The target is a DUF2384 domain-containing protein from Actinomycetes.

Target sequence: MSAIIATTGLKAYNDSIRRPVPEIVNDLRTVLGAKLVAYIAGVTETRTVREWAEASRRPAPTAEDRLRLTHRIVTLIGQSEGERVVPTWFQGMNPQLSDRSPARVLHEDDFDEAAPRVLAAANAFVGA

Starting minibinder sequence: NSDAGLTPEEKKRKAKKIEWLLRSANAGQMKDVLENIKPTKETIEYLMKRLGPEQVEKMKKYLQ

Predicted structure:
Amino acid sequence: MSAIIATTGLKAYNDSIRRPVPEIVNDLRTVLGAKLVAYIAGVTETRTVREWAEASRRPAPTAEDRLRLTHRIVTLIGQSEGERVVPTWFQGMNPQLSDRSPARVLHEDDFDEAAPRVLAAANAFVGA
Amino acid sequence: NSDAGLTPEEKKRKAKKIEWLLRSANAGQMKDVLENIKPTKETIEYLMKRLGPEQVEKMKKYLQ
């Protein structure tokens, strides 16, 4: 991994753990749309995403983990390829994920198993 | 051009990355990717040969 890519990854990680959840969710819904954010976070209603962004509701720990990882990946891919590519990356079939989309993997699988796989896929995408 | 300074292998990987993104893209995603990446004419020709007819039609509608 080049020094530039490693530095970008560290910044994305640090931003993902330091920022308040409402700011993260607001950024995410701007880039991905509330429906995709809800799907990744494991909730059924976009009202929940709005309430997280407005700080009138706190996400459960599992949802928060998914939101923070997603924000890290949005930052990583967005800085490398541009933000408008990111929703397509999350929704497209990914060969490194056995042709499941990254969003589907985060939605369906246990977070501890999904997170390293999806992050590795994101790193491979920006490194190619 | 966005390909300036890339080796032939890097150009090939970039083109395959775009092909991968677009093979299951809906029309809105097609527009977003093409506007953001702005692939070269050579890359668009490559994509037209590689993508299925439904995806090629979506891409052509954007390029009009």
């Amino acid at each position: 991994m080049s020094a530039i890519i490693a530095t970008t990854g560290l910044k994305a990680y640090n931003d993902s753990i330091r920022r308040p959840v409402p700011e993260i969710v607001n950024d995410l819904r701007t880039v991905l749309g509330a429906k995709l954010v809800a799907y990744i976070a494991g909730v059924t209603e976009t009202r929940t995403v709005r309430e997280w962004a407005e700080a009138s509701r706190r996400p459960a720990p599992t949802a928060e983990d998914r939101l923070r990882l997603t924000h890290r990946i949005v930052t990583l891919i967005g800085q490398s390829e541009g933000e408008r590519v990111v929703p397509t990356w999350f929704q497209g079939m990914n060969p490194q994920l056995s042709d499941r989309s990254p969003a589907r993997v985060l939605h369906e699988d246990d977070f501890d198993e999904a997170a390293p796989r999806v992050l590795a896929a994101a790193n491979a995408f920006v490194g190619a | 051009n966005s390909d300036a300074g890339l080796t032939p292998e890097e150009k090939k990987r970039k083109a395959k990355k775009i092909e991968w993104l677009l093979r299951s893209a809906n029309a809105g995603q097609m527009k977003d990717v093409l506007e953001n990446i702005k692939p070269t004419k050579e890359t668009i020709e490559y994509l037209m040969k590689r993508l299925g007819p439904e995806q090629v039609e979506k891409m052509k509608k954007y390029l009009q």

Nothing here has been tested at the bench: all structures and all changes in binding are computed predictions.

## Variant 1: W20H

W20H, in helix 1 of the binder, is predicted to strengthen binding greatly over the starting design. Tryptophan lies against target W89, P95 and F125, whereas histidine touches only F125. Binder S24 gains a hydrogen bond to the backbone of target M93, and binder K17 moves its hydrogen bond from the backbone of target F125 to that of V126. The smaller ring may let the helix settle more favorably. This variant becomes the template, the best design so far, on which further mutations are made and judged.

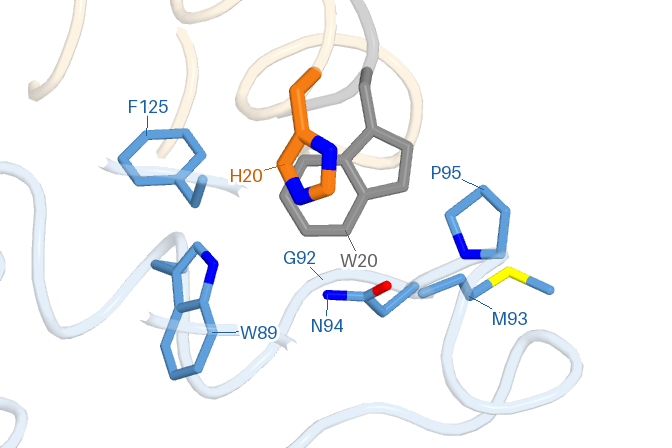
W20H beside target W89, P95 and F125, with the old side chain in gray, the new one in orange and target residues in blue. The close-ups each come from a single predicted structure, whose polar contacts are dashed; a bond that most other predictions lack is treated as absent in the text.

## Variant 2: K17W

K17W, also in helix 1, is expected to reduce affinity sharply. The template's lysine forms a salt bridge with target E81, hydrogen-bonds to the V126 backbone and rests against F125 and A128. With tryptophan, the binder cannot be placed reliably, probably because a rigid, neutral ring cannot replace a flexible chain with a charged tip. K17 stays.

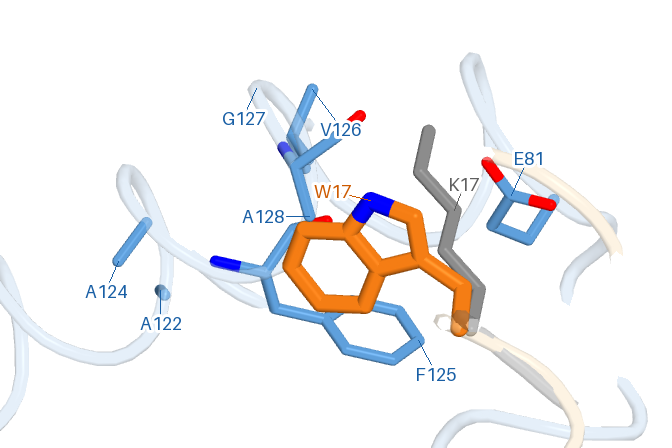
K17W overlaid on the template's pose, near target E81, F125, V126 and A128.

## Variant 3: R23K+S24D+A27L

Together, R23K+S24D+A27L are predicted to strengthen binding. At the end of binder helix 1, R23 only grazes target P95, while K23 hydrogen-bonds to the M93 backbone. In the binder's loop, D24 keeps the serine's interactions with target M93 and adds contact with G92. Position 27, in helix 2, has no consistent target contact before or after. Binder H20 also gains contact with target N94. A closer fit to this target loop plausibly explains the gain, though no single mutation can be credited. All three enter the template.

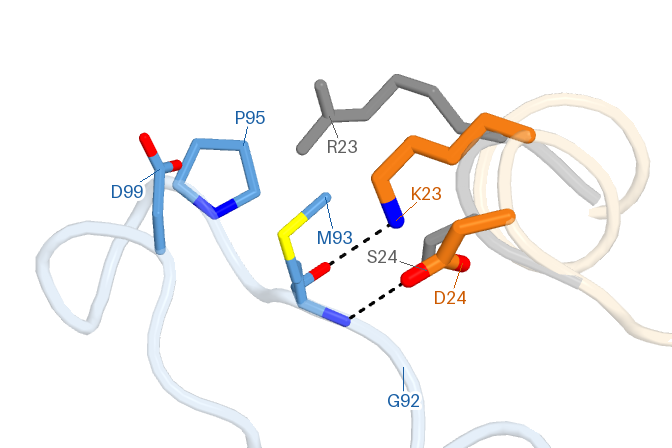
R23K and S24D with target G92, M93, P95 and D99.

## Variant 4: K14L+H20N+I37K

A large reduction in affinity is expected for K14L+H20N+I37K. In the template's helix 1, K14 makes no lasting contact and H20 touches target N94 and F125; in helix 2, I37 rests on target V85. The variant has no dependable docked structure, so its contacts cannot apportion the loss. The template is unchanged.

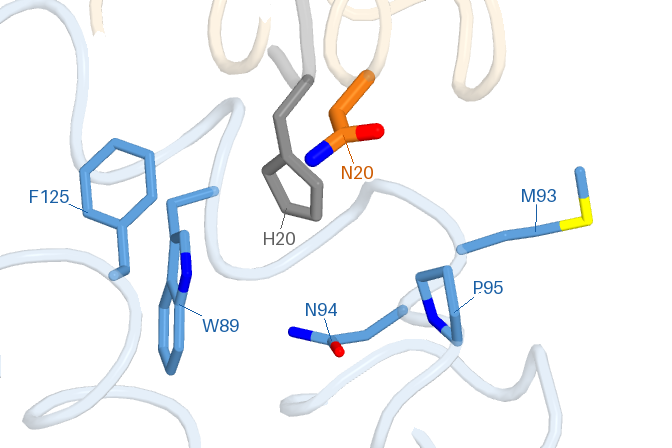
H20N overlaid on the template's pose, near target N94, P95 and F125.

## Variant 5: I37K

On its own, I37K is predicted to weaken binding severely. Lysine gives up the isoleucine's contact with target V85, and the binder shifts: its D32 and E35 lose their salt bridges to target R84, and its H20 leaves target N94. A charge appears poorly suited to the nonpolar surface of V85. This mutation could account for the previous result, leaving the effects of K14L and H20N unresolved. It is not kept.

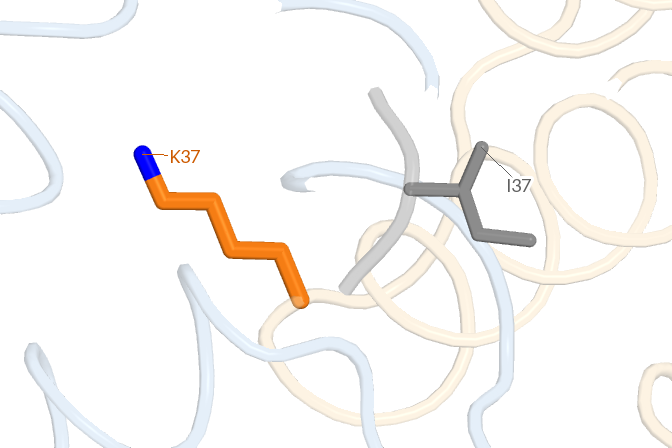
I37K, with the template binder overlaid on the variant's pose.

## Variant 6: Q29F

Q29F, in helix 2, is expected to reduce affinity greatly. Glutamine lies against target T88 and hydrogen-bonds to Q91, but with phenylalanine the binder's position becomes uncertain. The ring cannot make that bond and may be too bulky for the site. The template retains Q29.

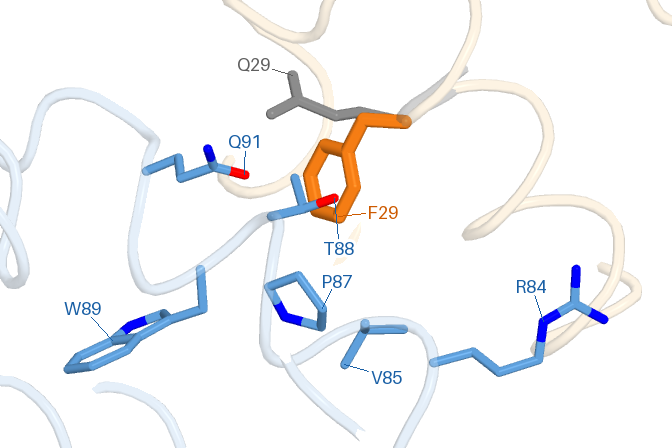
Q29F overlaid on the template's pose, near target P87, T88 and Q91.

## Variant 7: L21D

Predicted binding weakens drastically with L21D, in helix 1. Leucine sits in a largely hydrophobic patch formed by target V85, T88, W89 and F125, and the aspartate variant yields no reliable complex. Burying a carboxylate there would probably strip it of water without offering a compensating charge. The mutation is dropped.

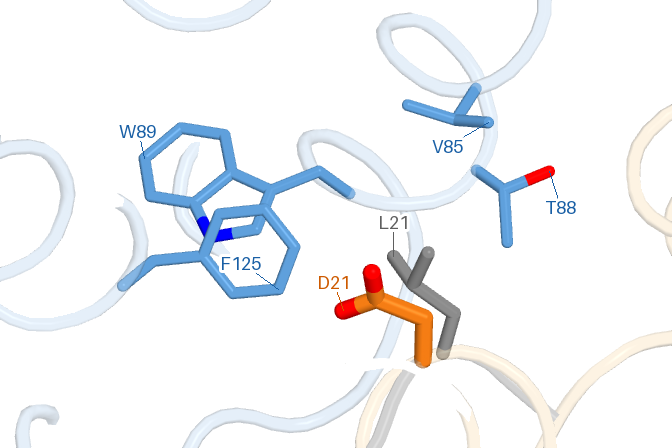
L21D overlaid on the template's pose, among target V85, T88, W89 and F125.

## Variant 8: L21V

L21V is also expected to reduce affinity greatly. Valine still touches target V85, T88 and F125 but no longer reaches W89. Contacts between binder H20 and target N94, and between binder N36 and target V85, disappear too. Hydrophobicity alone seems insufficient when the side chain is too short to fill the patch, and L21 remains.

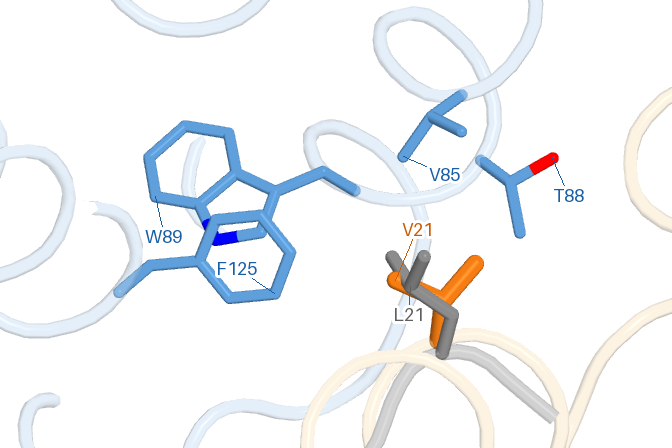
L21V among target V85, T88, W89 and F125.

## Variant 9: K17D+Q29A+E35K

K17D+Q29A+E35K is predicted to weaken binding severely, and no trustworthy arrangement emerges. The mutations remove the binder side chains that form salt bridges with target E81 (K17) and R84 (E35) and a hydrogen bond with Q91 (Q29). Both charge reversals could turn attraction into repulsion, but the three effects cannot be separated. None is carried forward.

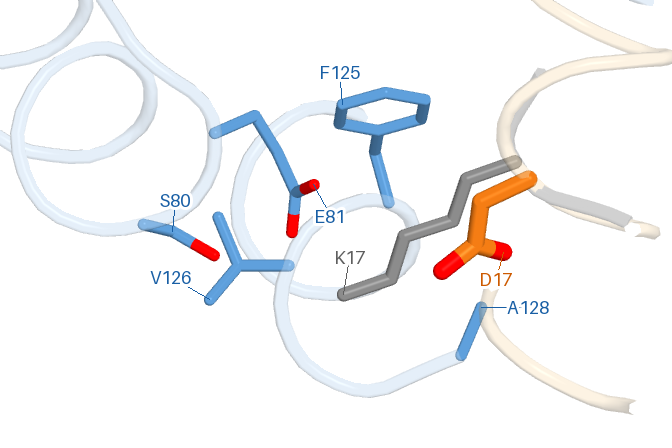
K17D overlaid on the template's pose, near target E81, F125 and V126.

## Variant 10: R13K+D24N+D32Y

With R13K+D24N+D32Y, expected affinity is much reduced. In the template, R13 of helix 1 touches target A128, D24 engages target G92 and M93, and D32 of helix 2 forms a salt bridge with target R84. The variant's placement is unreliable. Loss of the salt bridge is one possible cause, although no variant isolates it. The template stands.

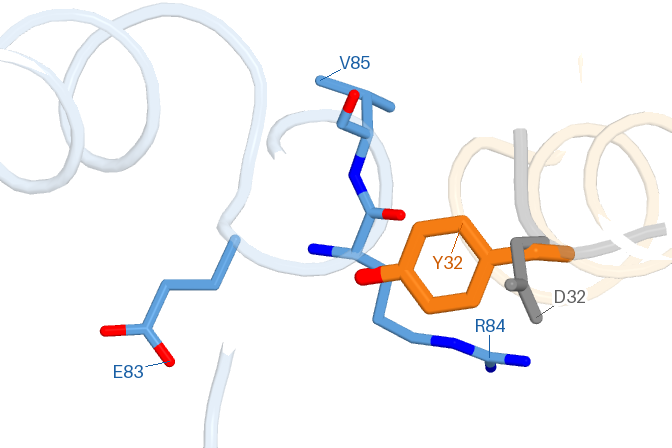
D32Y overlaid on the template's pose, near target E83, R84 and V85.

## Variant 11: H20W

H20W restores the starting residue and is predicted to weaken binding greatly. Histidine contacts target N94 and F125, whereas tryptophan in this background leaves the binder without a well-defined position. The result mirrors variant 1 and supports the inference that the larger ring fits poorly beside the target loop. H20 is kept.

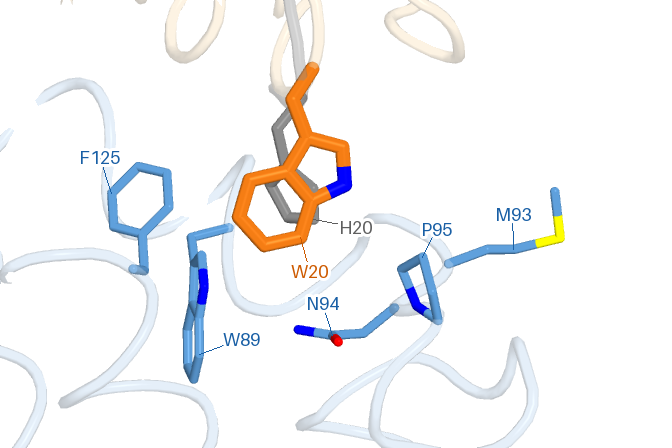
H20W with target W89, N94, P95 and F125.

## Variant 12: I37Y

I37Y is expected to enhance affinity. Tyrosine preserves the isoleucine's contact with target V85 and adds a hydrogen bond to E81, while binder D32 now lies against its salt-bridge partner, target R84. Unlike lysine, tyrosine seems to suit both parts of this site, offering a ring to the valine and a hydroxyl to the carboxylate. The variant becomes the template.

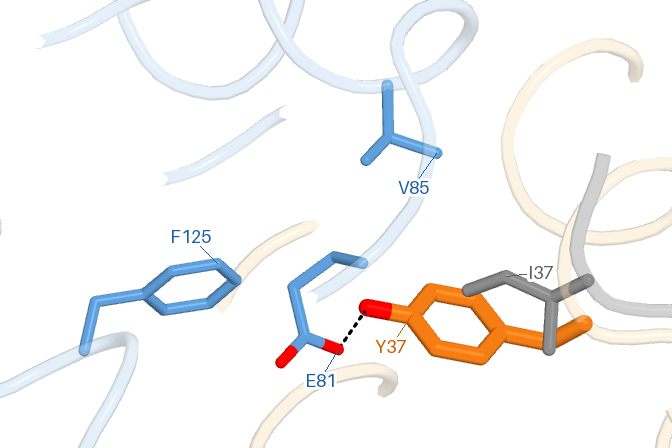
I37Y with target E81, V85 and F125.

## Variant 13: L21W

L21W is predicted to weaken binding sharply. Leucine nestles among target V85, T88, W89 and F125, but the tryptophan variant cannot be docked with confidence. The indole is probably too large for the space, and the template keeps leucine.

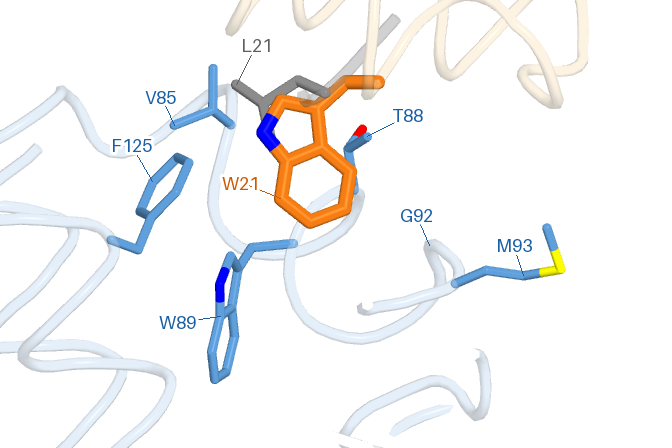
L21W with target V85, T88, W89, M93 and F125.

## Variant 14: L21M

For L21M, a large reduction in affinity is expected. Methionine touches target V85, T88, W89 and F125 just as leucine does, and the only interaction lost is a hydrogen bond from binder R13 to the backbone of target A128. These contacts do not explain so large an effect; leucine's branched, less flexible shape may matter. The mutation is not adopted.

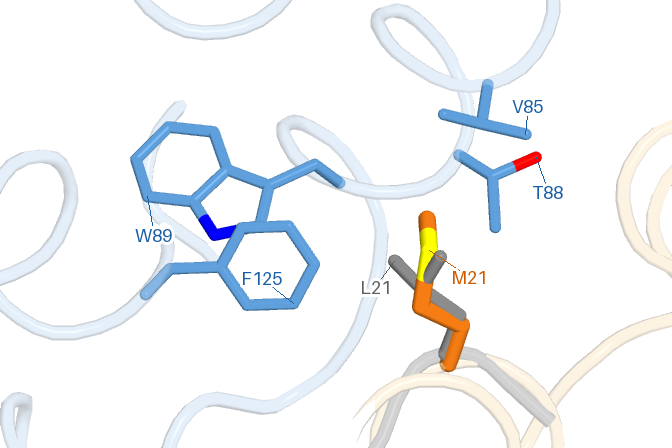
L21M among target V85, T88, W89 and F125.

## Variant 15: Q29T

Q29T is predicted to weaken binding greatly. Threonine maintains contact with target T88 but loses the hydrogen bond to Q91, and no other contact changes. Although polar, it is shorter than glutamine, which suggests that reaching Q91 is important. Q29 stays in the template.

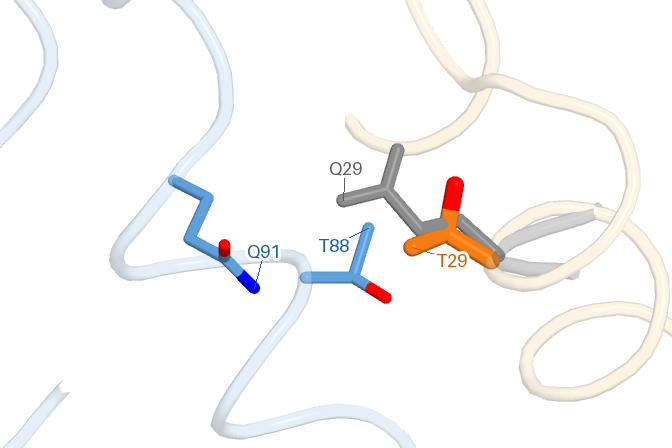
Q29T with target T88 and Q91.

## Variant 16: K17V

K17V is expected to reduce affinity severely and leaves the bound arrangement uncertain. Valine can form neither the lysine's salt bridge with target E81 nor its hydrogen bond to the V126 backbone. Since small and large hydrophobic replacements both fare poorly, the position probably depends on charge and reach. Lysine is retained.

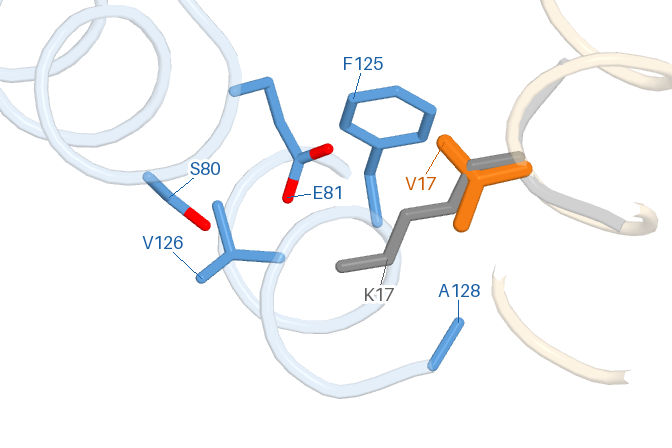
K17V overlaid on the template's pose, near target E81, F125, V126 and A128.

## Variant 17: R13L

R13L leaves predicted binding essentially unchanged. Leucine still touches target A128 but lacks the arginine's hydrogen bond to its backbone, and binder K17 gains contact with target V126. That bond appears dispensable, so its loss is unlikely to explain the L21M result by itself. The template keeps R13.

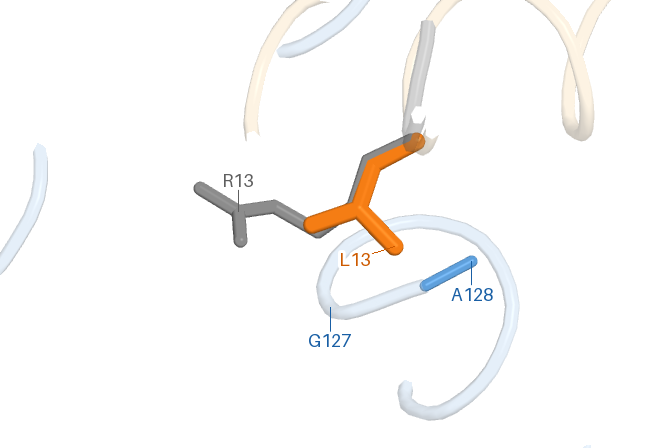
R13L beside target G127 and A128.

## Variant 18: R13Q

Little change in affinity is expected from R13Q. Glutamine reproduces both the arginine's contact with target A128 and the hydrogen bond to its backbone, and binder K17 again picks up target V126. A positive charge seems unnecessary at position 13. The template remains as it is.

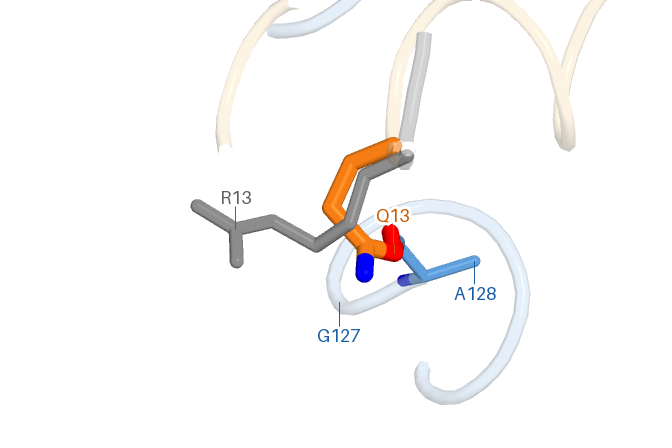
R13Q beside target G127 and A128.

## Variant 19: H20Q+D24T+Q29L

H20Q+D24T+Q29L is predicted to weaken binding. Binder Q20 keeps target F125 but trades N94 for P95, and binder T24 holds target M93 but loses G92. Binder L29 gives up the hydrogen bond to target Q91, instead lying against P87, T88 and Q91 and bonding to T88 through its own backbone. Elsewhere, binder R13 and K23 lose their hydrogen bonds to the target backbone, and binder L21 parts from target V85. The new contacts apparently fail to offset the losses, which cannot be assigned to one mutation. The variant is set aside.

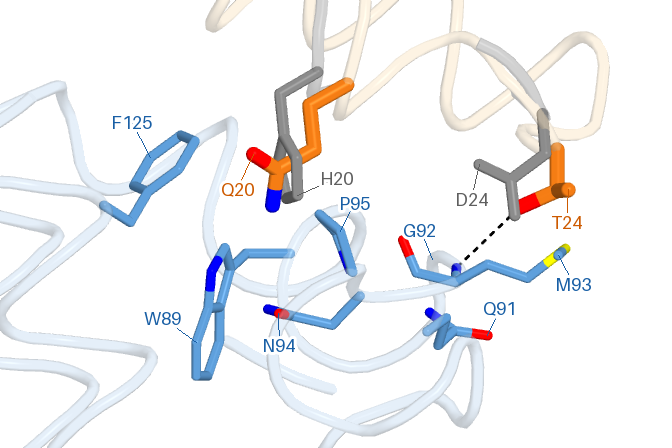
H20Q and D24T with target G92, M93, N94, P95 and F125.

## Final design and target preferences

The best design overall is variant 12, which carries W20H+R23K+S24D+A27L+I37Y. It is predicted to bind far more strongly than the starting design, and its interface is modelled with confidence.

Final sequence: NSDAGLTPEEKKRKAKKIEHLLKDANLGQMKDVLENYKPTKETIEYLMKRLGPEQVEKMKKYLQ

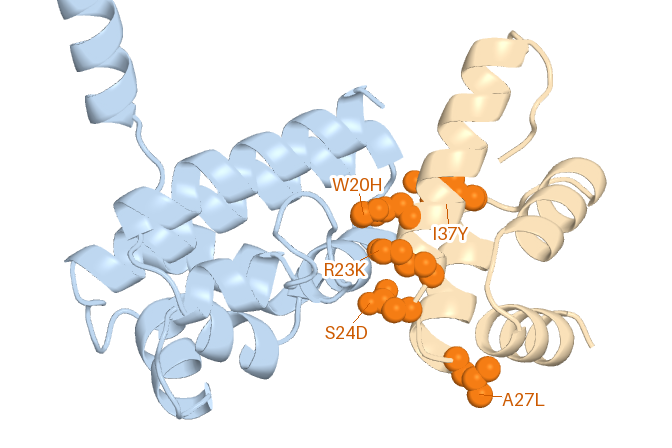
The final complex, with the target in pale blue, the binder in pale orange and side chains that differ from the start as orange spheres.

The predictions favor a closely fitted hydrophobic center surrounded by specific polar contacts. At the center, binder position 21 prefers leucine against target V85, T88, W89 and F125; charged, shorter, larger and more flexible replacements all fare much worse. Around it, they favor lysine at 17 to pair with target E81, glutamine at 29 to reach target Q91, and tyrosine at 37 to span target V85 and E81.

Beside the target loop from G92 to P95, histidine is preferred to tryptophan at binder position 20, while K23, D24 and L27 are supported only as a group. Binder D32 and E35 pair with target R84, and binder V33 and N36 touch target V85, though none is tested alone. Position 13 accepts arginine, leucine or glutamine about equally. The predictions argue against bulky aromatics at 17, 21 and 29, tryptophan at 20, short side chains at 17 and 29, and burying a charge at 21 or 37.